How can a small helical protein grip a site where greasy side chains lie among charges and exposed backbone groups? That is the problem facing a 65-residue minibinder against an RWD domain-containing protein from the virilis group.

Target sequence, possibly a single domain: MSECEEAERKDKLESVARFNKNLQSNEVLTLHYLGLPYMVLCRSPQLRLKVPLSTCNYLDGETEGIALQLIFTCPANYPLQLPIVEMVEKRNVNRELDKKLREEIAVALEQHLGLYMIVPVVTRVQMLLNNELRHH

Starting binder: NNMTLKELVKKYFDSKNKDDKGVKKFVEKGIEMGDIEEFLRLLQEYGAKDPEARRKVAKELIKQL

A model of the two together, with the target as the first chain:
Amino acid sequence: MSECEEAERKDKLESVARFNKNLQSNEVLTLHYLGLPYMVLCRSPQLRLKVPLSTCNYLDGETEGIALQLIFTCPANYPLQLPIVEMVEKRNVNRELDKKLREEIAVALEQHLGLYMIVPVVTRVQMLLNNELRHH
Amino acid sequence: NNMTLKELVKKYFDSKNKDDKGVKKFVEKGIEMGDIEEFLRLLQEYGAKDPEARRKVAKELIKQL
């Protein structure tokens, strides 16, 4: 009896893990379909993605352009748990913008708990970078 | 009770009161009905429209699994 119940629980947990892994694979496909730039750093043991973001004047080569890379590290049960999101290779991201980005990333992640989070975070960060150009 | 998993999920997300006891009972019932993959799929579908409820369900689901 208890061994049968434990085997059923293990099967259920494996089904959940398989479901979440499929969601993670589908999210990468969504990035590809949407034409968003990304690089898969690792698929196992955890999905790791790098997503470059920049302002339009950065792409035009202007020295005041803003750029950064987001690295998402997705735990096995993502999206039921939040990914780790790191900002790296930052250009023209001052302390105040850095703080604002971290706060807004945290808000966007929490708002999307249980659903895909990468596109919403990327979109929110892109909007913040564009707004920063407009206001300073 | 002859309620389908879809009817259970739809009823929960349509309800106006989603307190902590309610979410715990909902998740317990959803897991108990035996088709966990369909339950997760329905949570994606119906939870998309209600971020606060979705967040609470996700947190409770992790606790019970």
């Amino acid at each position: 009896m208890s061994e049968c119940e434990e085997a059923e629980r293990k099967d259920k947990l494996e089904s959940v893990a398989r479901f979440n892994k499929n969601l993670q694979s589908n999210e990468v496909l969504t990035l590809h379909y949407l034409g968003l730039p990304y690089m898969v750093l690792c698929r196992s043991p955890q999905l790791r993605l790098k997503v470059p973001l920049s302002t339009c004047n950065y792409l035009d080569g202007e020295t005041e352009g803003i750029a950064l890379q987001l690295i998402f590290t997705c735990p096995a049960n993502y999206p039921l748990q939040l990914p780790i999101v790191e900002m790296v290779e930052k250009r023209n991201v001052n302390r105040e913008l850095d703080k604002k980005l971290r706060e807004e990333i945290a808000v966007a992640l929490e708002q999307h708990l249980g659903l895909y989070m990468i596109v919403p975070v990327v979109t929110r960060v892109q909007m913040l970078l564009n707004n920063e150009l407009r206001h300073h | 009770n002859n309620m389908t998993l879809k009817e259970l999920v739809k009823k929960y997300f349509d309800s106006k009161n989603k307190d902590d006891k309610g979410v715990k009972k909902f998740v317990e019932k959803g897991i108990e009905m035996g088709d966990i993959e369909e339950f997760l799929r329905l949570l994606q579908e119906y939870g998309a429209k209600d971020p606060e409820a979705r967040r609470k369900v996700a947190k409770e689901l992790i606790k019970q699994l």

All structures and binding changes here are computational predictions, not experimental observations. Each step edits the incumbent, the best binder so far, and edits carry forward only where stated.

## Step 1: L40F

Binder Leu40, in helix 3, rests against target Val16 and Phe19. What does L40F do?

Prediction: The modelled interaction gets much weaker, and no reliable pose emerges. The ring probably needs more room than this spot offers.

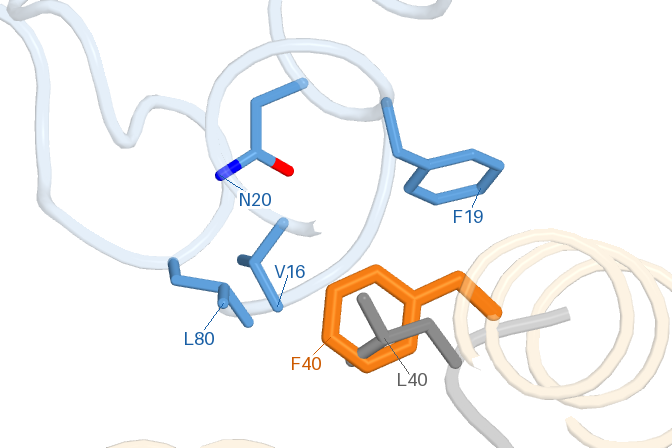
L40F beside target Val16, Phe19 and Leu80, with the old side chain gray, the new one orange and target residues blue. In every panel, a dashed line is a polar contact in that particular model; the description keeps to bonds found in a majority of the models.

## Step 2: R54K and I62M

In binder helix 4, Arg54 hydrogen-bonds to the backbone of target Gln111 and Leu113, while Ile62 touches target Asn77, Leu80 and Gln81. How does R54K with I62M fare?

Prediction: The pair underperforms in silico, with uncertain placement. Lysine may fail to reproduce arginine's hydrogen bonds, though the edits are not separated.

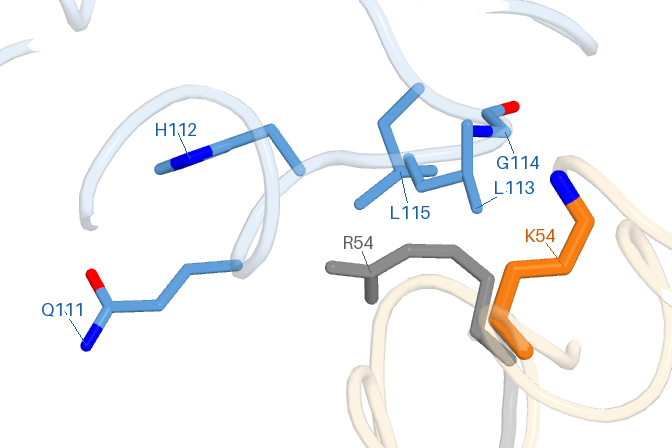
R54K beside target Gln111 through Leu115.

## Step 3: I36V and R55Q

Binder Ile36 (helix 3) touches target Lys12, and binder Arg55 (helix 4) forms a salt bridge with target Glu110. What follows from I36V plus R55Q?

Prediction: Predicted binding is greatly reduced, leaving no trustworthy contacts. Valine may be too short to reach the target, but either edit could be responsible.

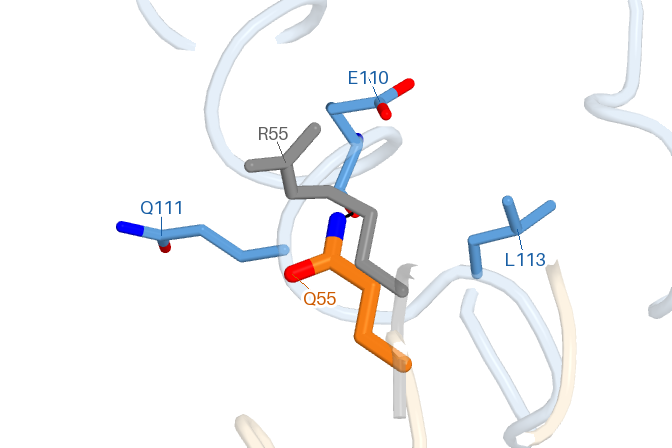
R55Q near target Glu110, Gln111 and Leu113.

## Step 4: Q44M

Binder Gln44, in helix 3, touches target Phe19 and Leu23 and hydrogen-bonds to the Gly114 backbone. What is the effect of Q44M?

Prediction: The modelled interaction gets stronger, and Q44M joins the incumbent. Methionine gives up the hydrogen bond but adds target Leu115 to its neighbours, suggesting that this patch rewards flexible, nonpolar packing.

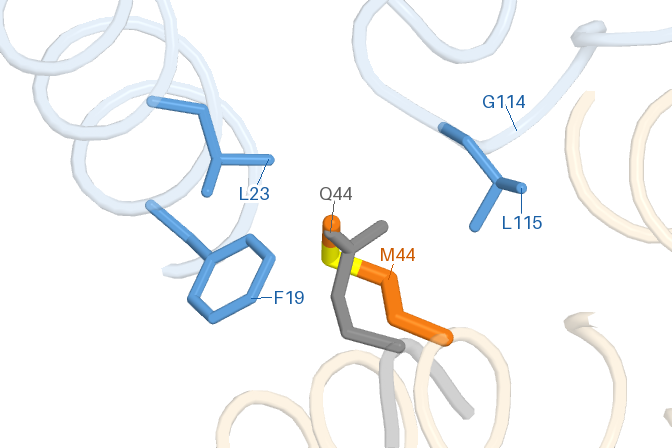
Q44M among target Phe19, Leu23, Gly114 and Leu115.

## Step 5: R41I and P51A

Binder Arg41 (helix 3) lies against target Phe19, and binder Pro51 (helix 4) against target Gln111. What do R41I and P51A do together?

Prediction: Predicted binding is reduced. Isoleucine still meets Phe19, while alanine only grazes Gln111. Either that thinner contact or the lost charge might matter.

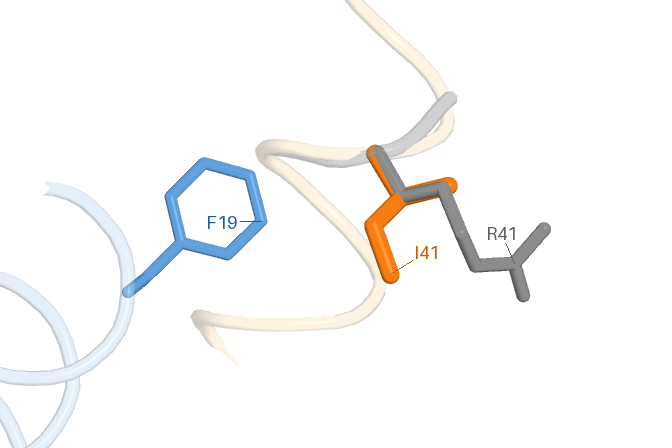
R41I beside target Phe19.

## Step 6: E37Q and L65M

Binder Glu37 (helix 3) forms a salt bridge with target Arg18. The binder's terminal Leu65 touches target Val16, and its backbone hydrogen-bonds to target Arg9. How does E37Q with L65M compare?

Prediction: It underperforms badly in silico, without a dependable pose. Neutralizing the salt bridge is a plausible cause, as is reshaping the terminal side chain.

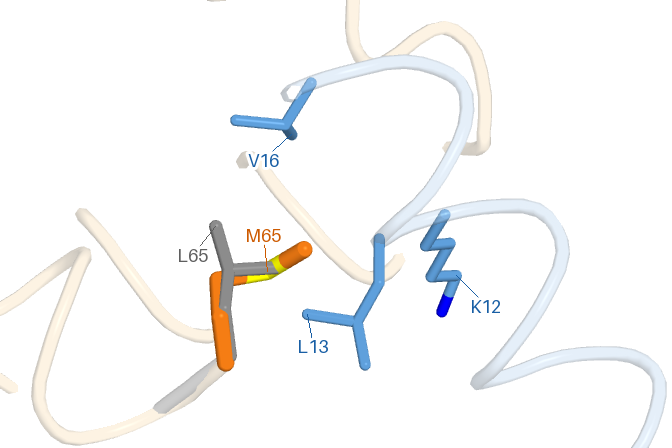
L65M near target Lys12, Leu13 and Val16.

## Step 7: L65R

Binder Leu65, just beyond helix 4, covers target Val16. What happens with L65R alone?

Prediction: The modelled interaction gets far weaker, and the binder cannot be placed reliably. A charged group probably suits this nonpolar contact poorly.

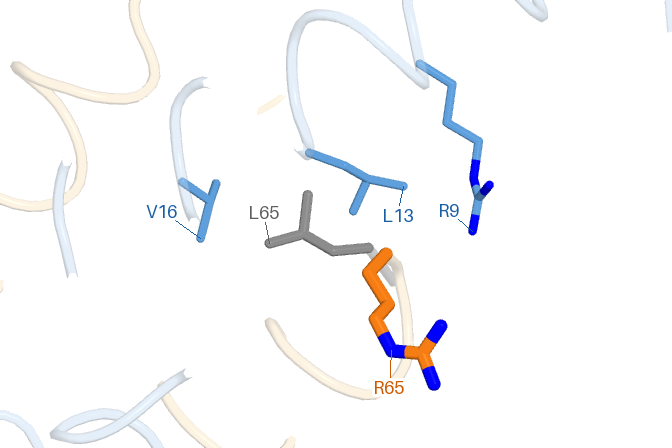
L65R, overlaid on the incumbent's pose, near target Arg9, Leu13 and Val16.

## Step 8: A58Y

Binder Ala58, in helix 4, touches target Leu113. What does A58Y bring?

Prediction: Predicted binding is essentially unchanged, so the incumbent stays. Tyrosine also reaches target Leu80 and Gly114, but binder Leu61 loses Leu80, among other shifts. Gains and losses may cancel.

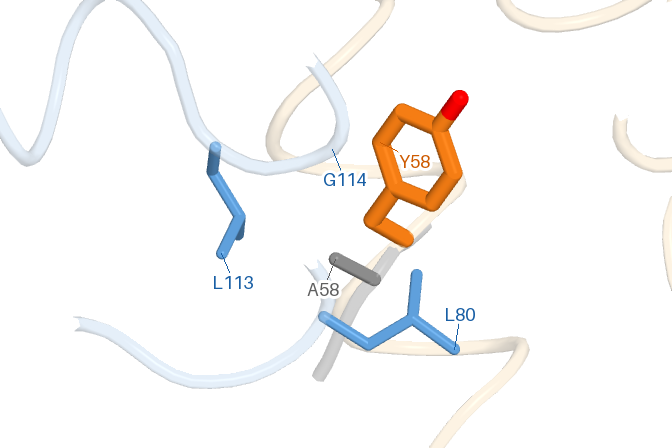
A58Y beside target Leu80, Leu113 and Gly114.

## Step 9: I36M and I62M

Binder Ile36 now touches target Val16, and binder Ile62 meets target Leu80 and Gln81. How do I36M and I62M fare?

Prediction: The pair outperforms the incumbent in silico, and both edits are kept. Met36 adds target Lys12, Met62 adds target Asn77, and binder Ile31 gains a backbone hydrogen bond to Lys12. Methionine's longer reach may help at either position or both.

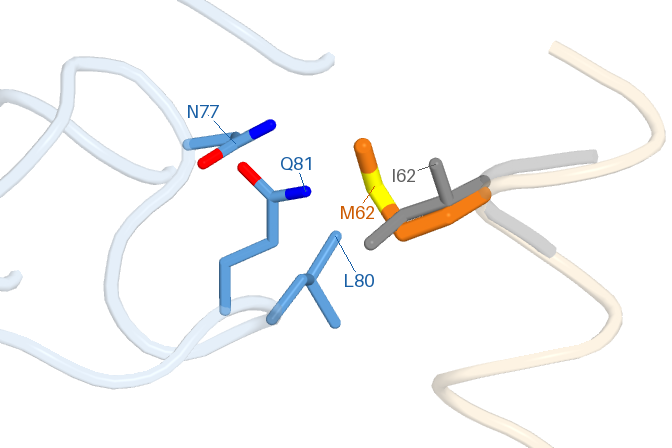
I62M beside target Asn77, Leu80 and Gln81.

## Step 10: E37K

Binder Glu37 lies against target Ser15 and Phe19 while pairing with Arg18. What does E37K do?

Prediction: Predicted binding is sharply reduced, and no convincing complex forms. Reversing the charge likely turns attraction to Arg18 into repulsion.

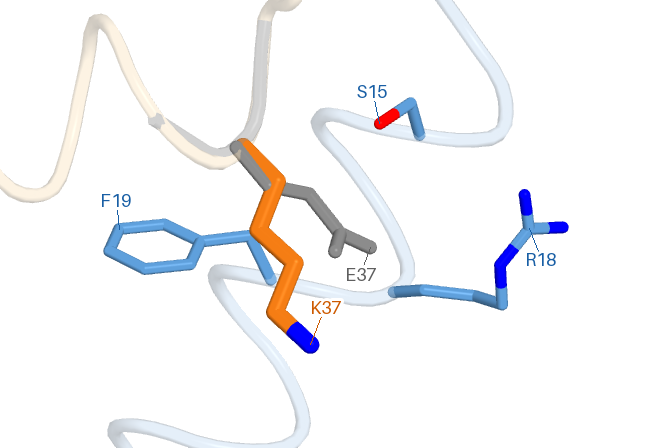
E37K near target Ser15, Arg18 and Phe19.

## Step 11: E37Y and L40F

Binder Glu37 and Leu40 both touch target Phe19. What if E37Y and L40F make both aromatic?

Prediction: The variant underperforms by a wide margin in silico, its pose unresolved. L40F is damaging alone, so the cost of losing the salt bridge cannot be separated out.

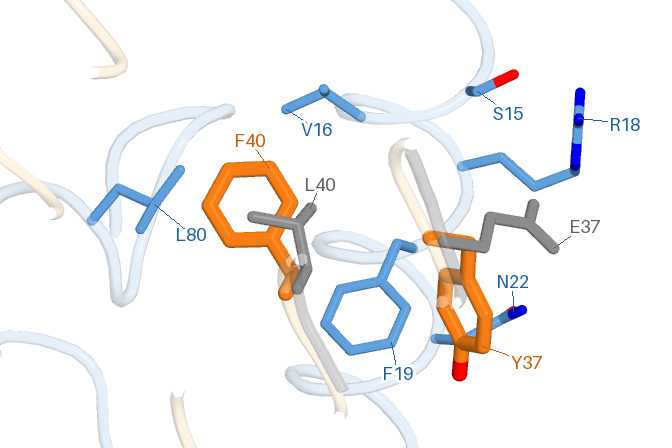
E37Y and L40F, overlaid on the incumbent's pose, near target Val16, Arg18 and Phe19.

## Step 12: A58V

Binder Ala58 still presents a methyl group to target Leu113. How does A58V compare?

Prediction: Predicted binding is improved, and A58V carries forward. Valine touches target Leu80 as well as Leu113, and binder Leu40 also gains Leu80, although some other contacts lapse. A compact branch seems to fit between the two target leucines.

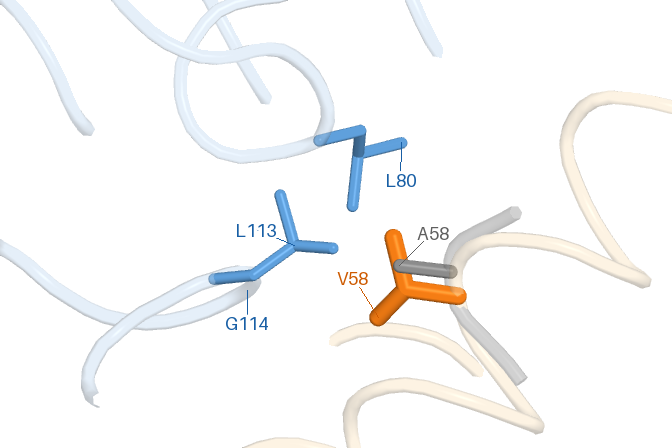
A58V beside target Leu80, Leu113 and Gly114.

## Step 13: R41M and M44Y

Binder Arg41 touches target Phe19, and binder Met44 spans target Phe19, Leu23 and Leu115. What follows from R41M with M44Y?

Prediction: The modelled interaction gets weaker. Met41 retains Phe19, but Tyr44 loses it. A rigid ring may follow this patch less well, though R41M could contribute.

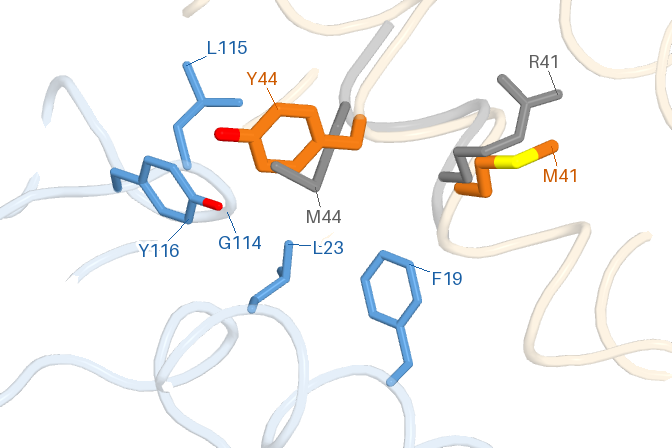
M44Y and R41M near target Phe19, Leu23 and Leu115.

## Step 14: V58L

Binder Val58 sits against target Leu80 and Leu113. What is the effect of V58L?

Prediction: Leucine underperforms valine in silico. It keeps both partners, but binder Ile31 loses its hydrogen bond, and binder Arg41 and Met62 lose contacts. The longer side chain may nudge the binder out of position.

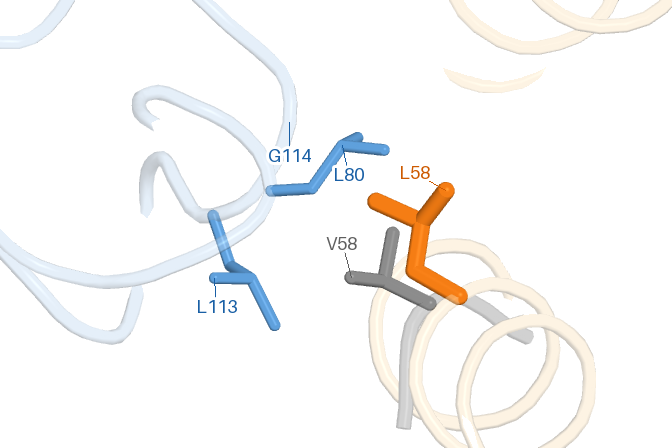
V58L beside target Leu80, Leu113 and Gly114.

## Step 15: E37D and L65F

Binder Glu37 pairs with target Arg18, and binder Leu65 now touches target Leu13 and Val16. How does E37D with L65F fare?

Prediction: Predicted binding is greatly reduced, with no credible placement. Aspartate may fall short of Arg18, phenylalanine may crowd its neighbours, or both.

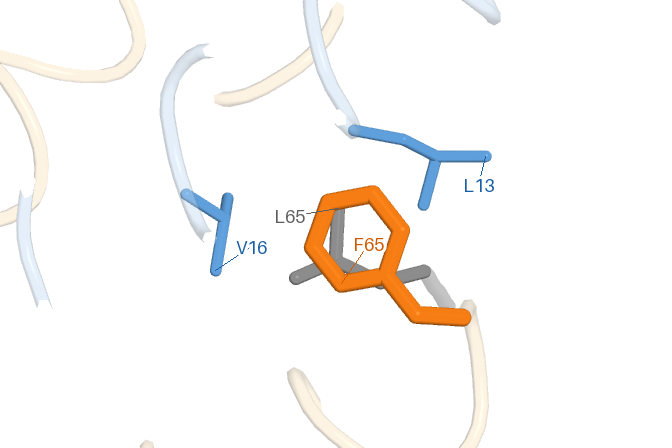
L65F near target Leu13 and Val16.

## Step 16: R55Y

Binder Arg55 bridges to target Glu110 and leans on target Leu113. What does R55Y do?

Prediction: The modelled interaction stays about the same, and the incumbent remains. Tyrosine keeps the Leu113 contact without the salt bridge, suggesting that this charge pair is dispensable.

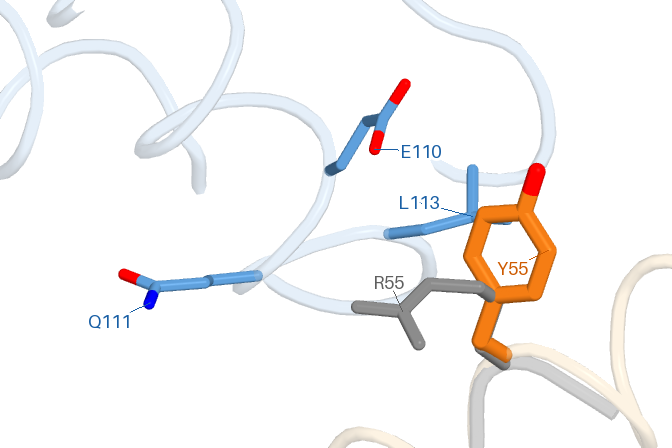
R55Y near target Glu110, Gln111 and Leu113.

## What the predictions favor

The best design carries I36M, Q44M, A58V and I62M, and far outperforms the start in silico, with a confidently modelled interface.

Final binder: NNMTLKELVKKYFDSKNKDDKGVKKFVEKGIEMGDMEEFLRLLMEYGAKDPEARRKVVKELMKQL

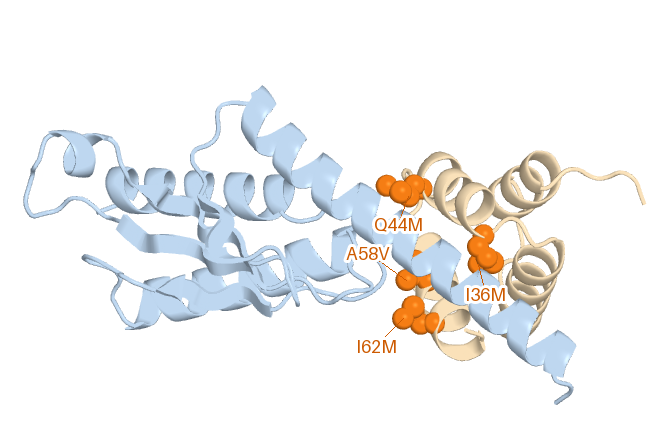
The final complex, with the target pale blue, the binder pale orange and side chains that differ from the start as orange spheres.

The predictions favor nonpolar side chains of well-matched shape on binder helices 3 and 4. These are leucine at 40 against target Val16 and Phe19, methionine at 44 against target Phe19, Leu23 and Leu115, and valine at 58 against target Leu80 and Leu113. Methionines at 36 and 62 are supported only as a pair.

They also favor keeping binder Glu37 opposite target Arg18, binder Leu65 on target Leu13 and Val16, and, less certainly, binder Arg54 bonded to the target backbone. Binder position 55 accepts arginine or tyrosine. The choices to avoid are positive charge at 37 or 65, phenylalanine at 40, leucine at 58 and possibly tyrosine at 44.